Edits to a nanobody against a Nocardioides Aha1-like protein

The target was an Activator of Hsp90 ATPase homologue 1/2-like C-terminal domain-containing protein from Nocardioides. Its site combined a helical stretch rich in charged residues with a largely nonpolar patch of loops and strands.

Target sequence: MDPHRHVVALDVDAATAFEVFTERISEWWPEAYSPDPDAFDGVRIEPRVGGLVVMTDIHGDELVLGEVTAWDPGTTYAQTWTLTQDPDSPSSLTVRFADTDTGSEVVVEHGGWHEGNVAHRDKFGDWPLILERFAFVSGT

Starting nanobody: QVQLQESGGGLVQAGGSLRLSCVASGRISRTNSFVWFRQAPGKERKFVAAILIKITAYAESVKGRFTISRDNAKNTVHLQMNSLKPEDTAVYYCHSSHIFTADSYWGKGTQVTVSS

The predicted pose of the binder on its target:
């Protein structure tokens, strides 16, 4: 099953875009994309292969969103994506960064769909909502 | 079980307007997103617009012409389509989902045909 694929053009270089996507994810991840937007506190990514991707709430409770599978600053970030309703059949997210003449290009692919998890693929048709916020923060 | 039903499609001249509605038959959480997709004959289904709570996004090809809105009290999402072009011709589908729950509901689609 084909991945969801989105291309984001940015005015900042690839190294900066990588930093915003990873180290500064809590600045742009929408609280609406959480189990309870009124309790959302943030998202963090541990900066290493095998590191956890963790969402936190205002009570200190944590939800693991995935595990880092690639960490190549300025070039590639990848993680598993835990499907809350089928946690043993994760999807995958790969983010590639490349410099351009006017900034950078970021390619986001949400894939790893197979017969065991493809029923969840349609729940991720609104990556554009999330990525507009990433692009906005990257330019400020 | 929740059912989504689109309405408001039809035949319209280029430059005209249509307003699509997507009505849910049961409760949908305010934290579910709604997405409009469209599919032209022989083409893939394509993202048009999405709304989640107050945040919205649009495909580049429709920015400035289309507006998505949501009325939680009526379990309804609207797509106001202005300045319609022949390339907007498609079946328009409404989808609602939540990434942290089992919710994923498709409508059956409504045909929009824009003649030159």
């Amino acid at each position: 099953m084909d991945p969801h694929r989105h291309v984001v053009a940015l005015d900042v270089d690839a190294a900066t875009a990588f930093e915003v996507f990873t180290e500064r994810i809590s600045e742009w991840w929408p609280e609406a994309y959480s189990p309870d937007p009124d309790a959302f506190d943030g998202v963090r990514i541990e900066p290493r292969v095998g590191g956890l991707v963790v969402m936190t709430d205002i009570h200190g409770d944590e939800l693991v969103l995935g595990e880092v599978t690639a960490w190549d600053p300025g070039t590639t970030y990848a993680q598993t994506w835990t499907l809350t309703q089928d946690p043993d059949s994760p999807s995958s997210l790969t983010v590639r960064f490349a410099d351009t003449d006017t900034g950078s290009e970021v390619v986001v692919e949400h894939g790893g769909w197979h017969e065991g998890n493809v029923a969840h693929r349609d729940k991720f048709g609104d990556w554009p909502l999330i990525l507009e916020r990433f692009a906005f923060v990257s330019g400020t | 079980q929740v059912q989504l039903q689109e309405s408001g499609g039809g035949l319209v001249q280029a430059g005209g307007s249509l307003r699509l509605s997507c009505v849910a038959s049961g409760r949908i959480s305010r934290t579910n997103s709604f997405v409009w997709f469209r599919q032209a004959p022989g083409k893939e289904r394509k993202f048009v617009a999405a709304i989640l709570i107050k945040i919205t996004a649009y495909a580049e090809s429709v920015k400035g012409r289309f507006t998505i809105s949501r009325d939680n009290a009526k379990n309804t999402v609207h797509l106001q389509m202005n300045s319609l072009k022949p390339e907007d011709t498609a079946v328009y589908y409404c989808h609602s989902s939540h990434i942290f729950t089992a919710d994923s509901y498709w409508g059956k689609g409504t045909q929009v045909t824009v003649s030159s």

All structures and binding effects described here were computed, and none was measured. Residues are numbered sequentially along each chain, not by an antibody scheme, and belong to the binder unless marked as the target's.

At the start, CDR2 lay against target P30, A32, Y33 and L129, while CDR3 reached from target D122 and K123 to the nonpolar patch. Framework residues met the helical stretch. Each trial edited the incumbent, the best design so far, and was compared with it. Edits were carried forward only when the variant became the incumbent.

1. L52K+I53M changed two CDR2 residues: L52 had rested on target A32 and Y33, and I53 on target A32. The pair was predicted to stabilize the complex, and the variant became the incumbent. K52 kept the packing and added a hydrogen bond to the backbone of target A32, while M53 also reached target P37. F100 lost contact with target M55. The longer side chains probably suited this loop, although neither edit could be credited alone.

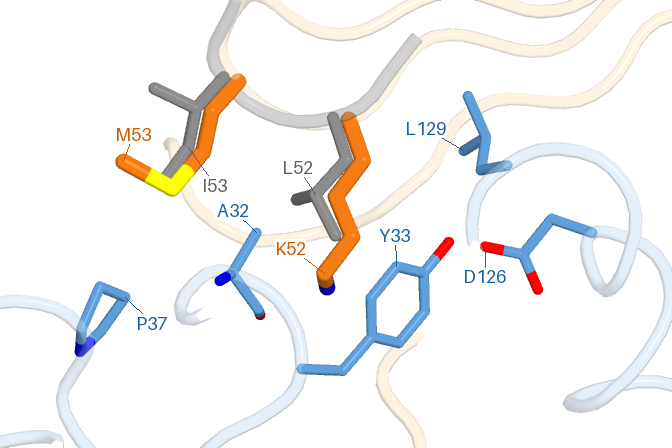
L52K+I53M near target A32, Y33 and P37, with old side chains in gray, new ones in orange and target residues in blue. Dashes in these pictures mark polar contacts in a single prediction; the text follows the consensus of the predictions, so the two can differ.

2. F100R replaced a CDR3 ring that lay against target Y33, S34, P35, L63, L65 and T84, at a position whose backbone hydrogen-bonded to target Q85. The variant scored far below the incumbent. It could not be placed reliably on the target, plausibly because a charged group was costly to bury in this mostly nonpolar patch.

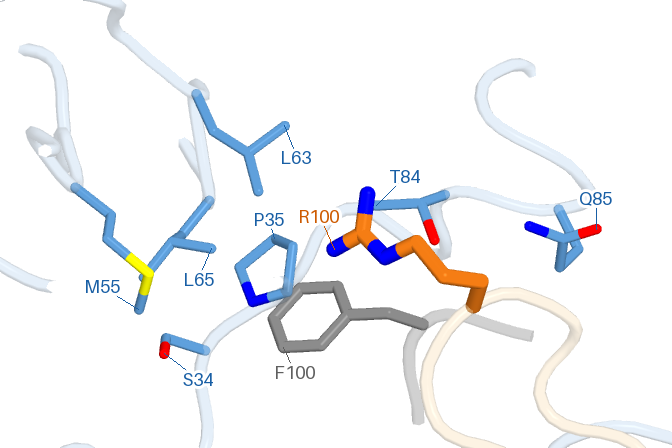
F100R laid onto the earlier design's pose, with target P35, M55, L63, L65 and T84.

3. T31D+S97A altered T31 in CDR1, which touched target P37, and S97 in CDR3, which contacted target K123 and hydrogen-bonded to its backbone. The predicted effect was negative. D31 made no persistent contact, and A97 kept the packing without the bond. The I99 backbone gained a bond to target K123, while S104 lost touch with that residue. Either the missing hydroxyl or the lost proline contact could have been responsible.

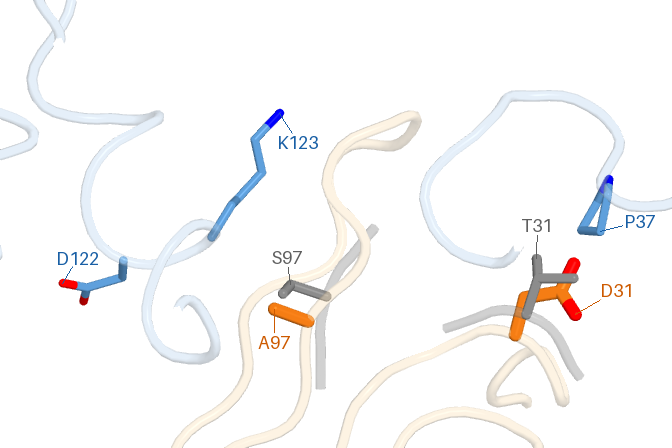
T31D+S97A with target P37, D122 and K123.

4. K52L+A102D reverted the lysine bonded to the backbone of target A32 and replaced an alanine that grazed target Q85. This design underperformed in silico. L52 still met target A32 and Y33 but lacked the hydrogen bond, and D102 only skimmed target Q85 and H120. F100 lost target Y33, and S104 lost target K123. The result was consistent with a useful K52 bond, though the added aspartate may also have mattered.

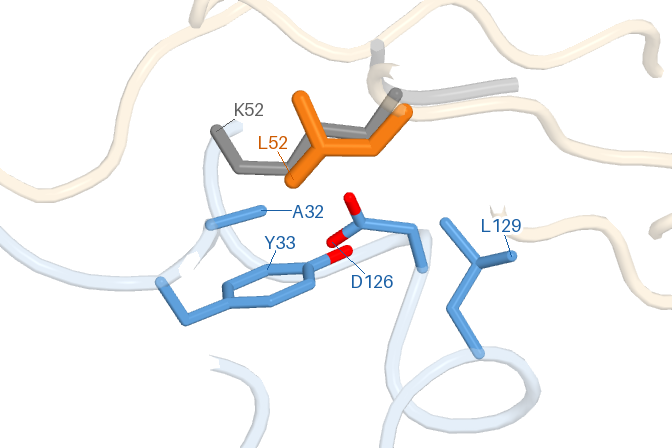
K52L with target A32, Y33, D126 and L129.

5. H95E exchanged the CDR3 histidine that leaned on target D122. It was predicted to destabilize the complex severely, and no dependable binding arrangement emerged. Repulsion was a likely cause, since the edit would have set one carboxylate beside another.

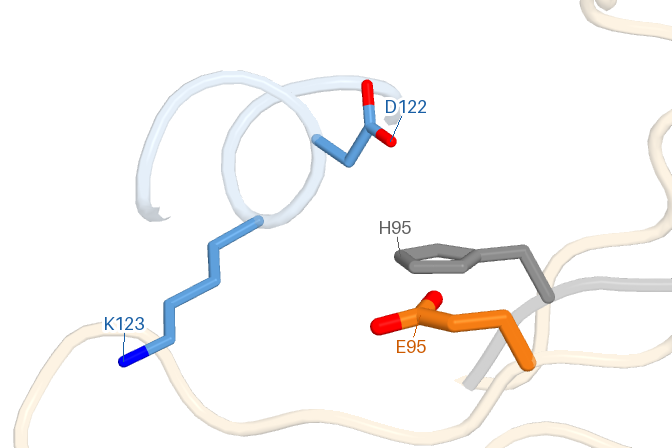
H95E beside target D122 and K123.

6. T56L+F100T changed a CDR2 threonine at the margin of target L129 and E132, together with the phenylalanine on the nonpolar patch. The combination was predicted to be very harmful. Its position on the target was too uncertain for contacts to be assigned. Threonine was probably too small and polar to replace the ring, but the effect of T56L was not separated.

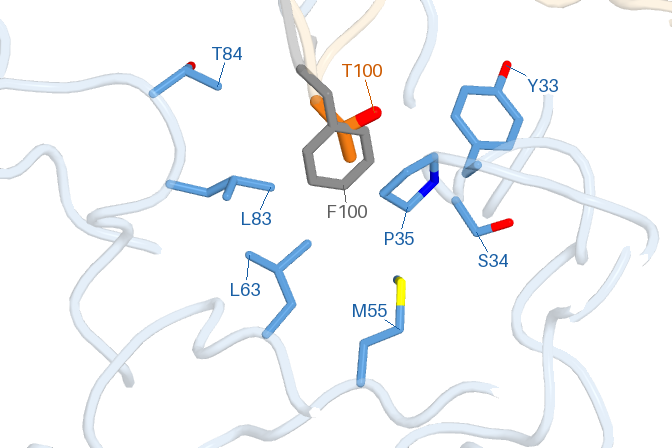
F100T among target Y33, P35, M55, L63 and L83.

7. T56I+A102N involved two peripheral residues, T56 near target L129 and E132, and A102 near target Q85. The predicted effect was strongly negative. I56 stayed peripheral and N102 hydrogen-bonded to target K123, but the salt bridge from K63 to target E132 disappeared, and F100 traded target L63 and L65 for target L83. These indirect changes may have outweighed the new bond, and either edit could have caused them.

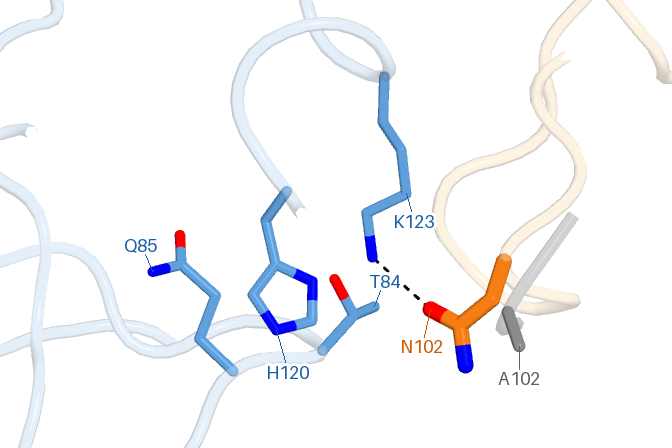
A102N with target T84, Q85, H120 and K123.

8. I51K+H95W replaced a CDR2 isoleucine that scarcely reached target L129 and the histidine resting on target D122. The variant underperformed in silico by a wide margin. K51 remained marginal, whereas W95 bonded to the backbone of target D122 and covered target K123, G125 and D126. T31 lost target P37, and F100 exchanged target L63 for target L83. The bulky indole may have shifted the binder, or the lysine may have disturbed its fold.

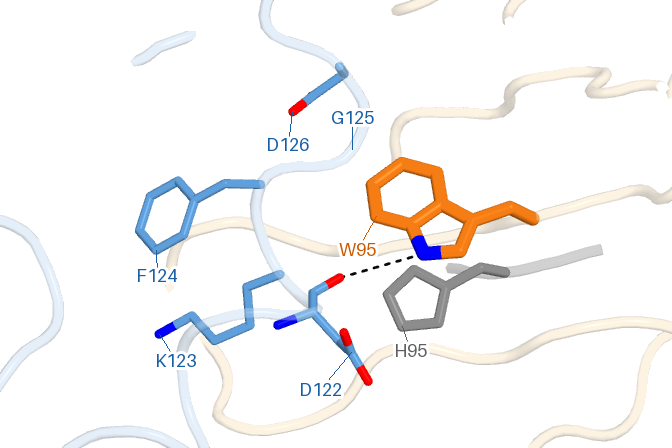
H95W against target D122, K123, G125 and D126.

9. T101S removed a methyl group from a CDR3 residue whose backbone hydrogen-bonded to target K123. The edit was predicted to be harmless but offered no clear gain, so T101 stayed. Serine kept the same bond, suggesting that the methyl group contributed little.

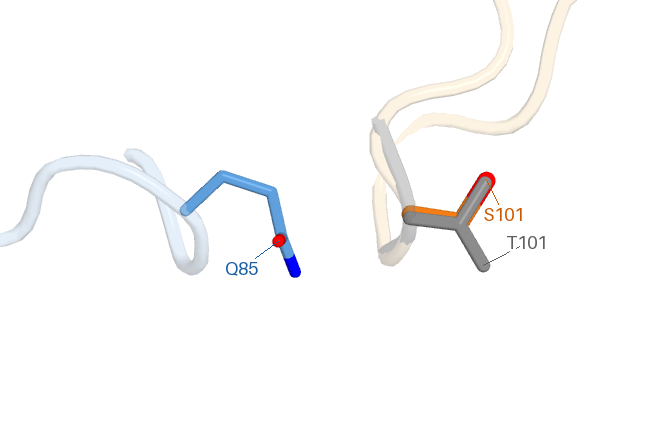
T101S near target Q85.

10. F100Y+T101N added a hydroxyl to the ring on the nonpolar patch and changed its neighbor, which bonded to target K123. The design scored below the incumbent. Both residues kept their backbone hydrogen bonds. Y100 still met target Y33, S34 and P35 and gained a bond to the backbone of target Y33, but it left target L63, L65 and T84. The new polar contact apparently did not repay the lost packing, though N101 may have contributed.

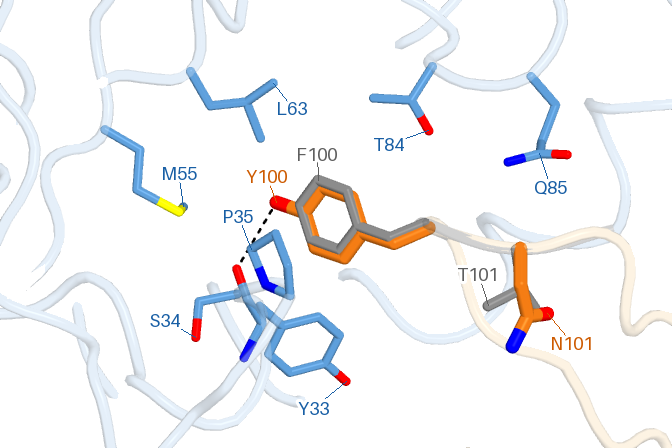
F100Y+T101N with target Y33, S34, P35, L63 and Q85.

11. I51L moved the branch point of a side chain in only glancing contact with target L129. A large destabilization of the complex was predicted. L51 was equally peripheral, yet S97 lost its bond to the backbone of target K123, and F100 shifted from target L63 and L65 to target L83. Position 51 usually faces into an antibody domain, so its shape may have supported the binding loops indirectly. That reading would also fit the earlier variant containing I51K.

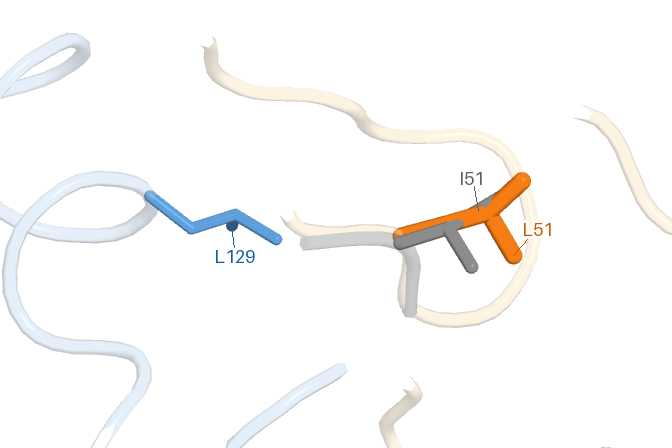
I51L near target L129.

12. T101R put a long, charged side chain on the residue whose main chain bonded to target K123. The variant scored about level with the incumbent and was not kept. The bond persisted, as it had with serine and asparagine, so this position seemed to act mainly through its backbone.

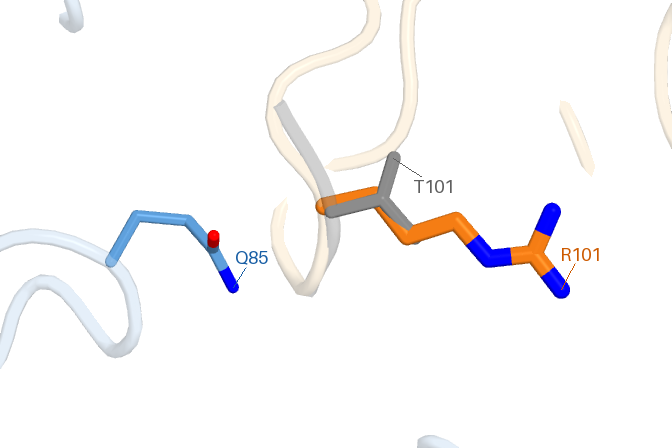
T101R near target Q85.

13. I55L altered a CDR2 residue that sat against target P30 and L129. It outperformed the incumbent in silico and was carried forward. L55 retained target P30 but no longer packed against target L129. Leucine may have fitted more comfortably beside the proline, but the contacts alone did not explain the gain.

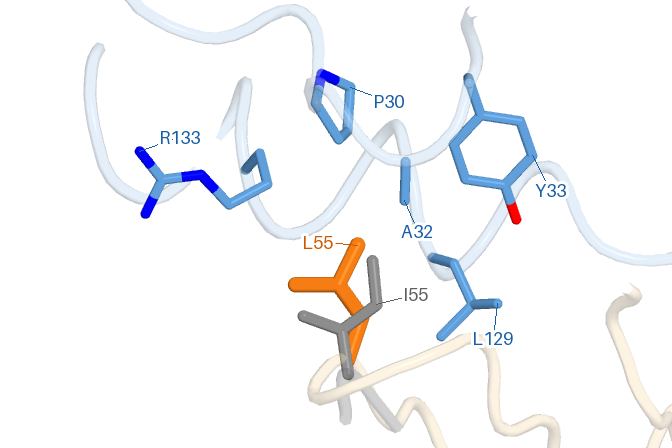
I55L with target P30, A32, Y33 and L129.

14. T56S trimmed the threonine on the fringe of target L129 and E132. The predicted effect was roughly neutral, and the incumbent was retained. S56 made the same faint contacts, suggesting that a small hydroxyl-bearing residue was sufficient here.

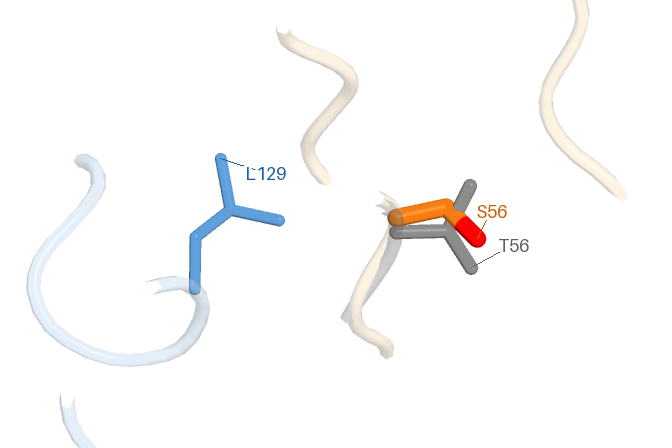
T56S near target L129.

15. F100L+D103H changed the ring spanning the nonpolar patch and a CDR3 aspartate that brushed target K123. Together they scored far below the incumbent. L100 held only target P35, I99 moved from target F124 to target Y33 and S34, and H95 swapped its packing on target D122 for a bond to that residue's backbone. Leucine probably could not fill the ring's space despite being hydrophobic, although D103H was not tested alone.

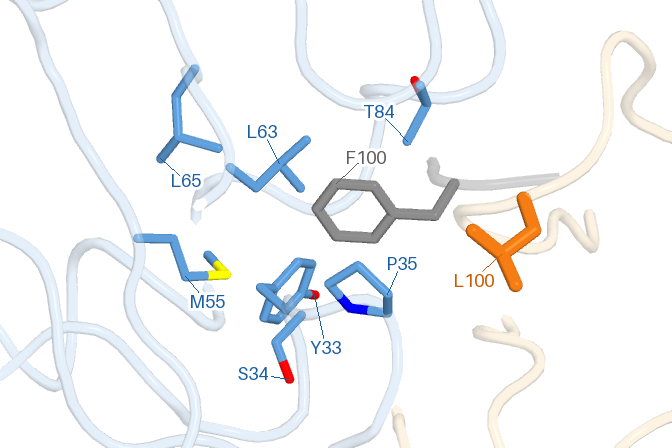
F100L among target Y33, P35, L63, L65 and T84.

16. H98F replaced a CDR3 histidine in light contact with target S34 and K123. The edit was predicted to be strongly harmful. F98 added only a faint contact with target A32, while K52 lost its bond to that residue. F100 gained target L83 but lost target L65 and its bond to target Q85, and the I99 backbone made new bonds to target T84 and K123. The larger, nonpolar ring appeared to have rearranged its neighbors.

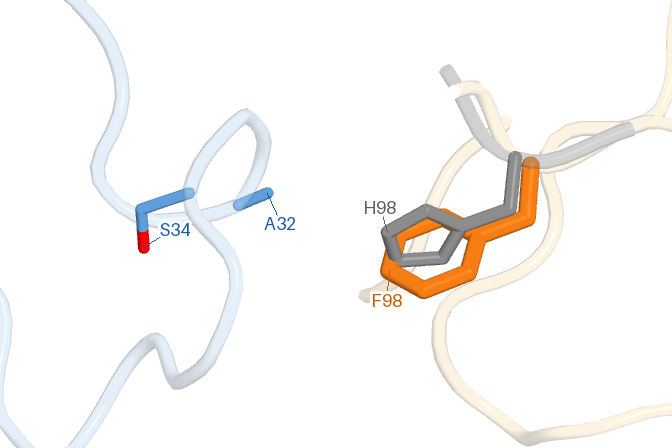
H98F beside target A32 and S34.

17. Y58V+S97D changed a CDR2 tyrosine that just reached target E132 and the serine lying against target K123. The pair was predicted to destabilize the complex greatly. V58 had no lasting contact, and the salt bridge from K63 to target E132 was lost. D97 still touched target K123 but came close to target D126. Repulsion between these aspartates and the missing salt bridge were both plausible causes.

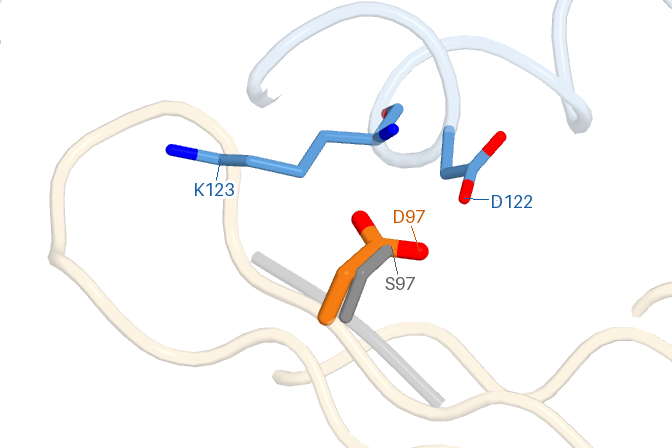
S97D with target D122 and K123.

The best design was the variant from trial 13, which carried L52K+I53M+I55L. It scored far above the starting nanobody, and its interface was predicted with confidence.

Final nanobody: QVQLQESGGGLVQAGGSLRLSCVASGRISRTNSFVWFRQAPGKERKFVAAIKMKLTAYAESVKGRFTISRDNAKNTVHLQMNSLKPEDTAVYYCHSSHIFTADSYWGKGTQVTVSS

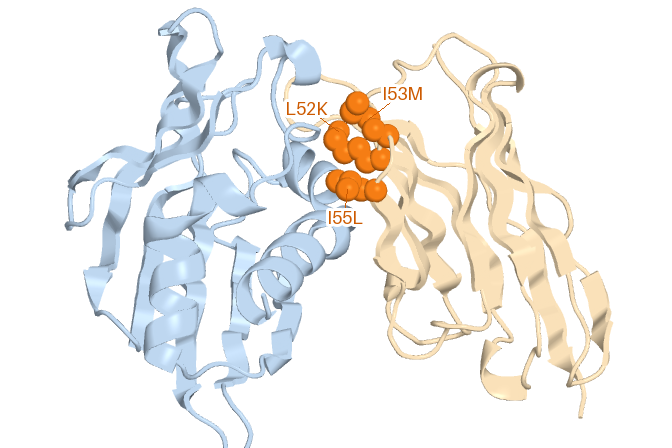
The final complex, with the target in pale blue, the binder in pale orange and side chains that differ from the start as orange spheres.

For this target, the predictions favored phenylalanine at binder position 100, spanning target Y33, S34, P35, L63, L65 and T84. Every variant that replaced it scored lower, although only arginine was tested alone. In CDR2 they favored K52 bonded to the backbone of target A32, paired with M53 reaching target P37, and leucine at 55 against target P30.

Along the helical stretch, the favored design kept H95 and W106 on target D122, a small hydroxyl-bearing S97 on target K123, and the salt bridge from K63 to target E132. It also placed S33 and V35 on target D126 and the nonpolar I99, F37, F47 and A50 on target F124, G125, P128 and L129, respectively, while R30 paired with target D38. Of these binder positions, only 95 and 97 were edited.

Position 101 tolerated serine or arginine, and position 56 tolerated serine. The predictions argued against acidic residues near target D122 and D126, and against replacing I51 or H98, even though both hardly touched the target. Extra hydrogen bonds did not rescue any variant in which the ring at position 100 lost its packing against target L63 or L65.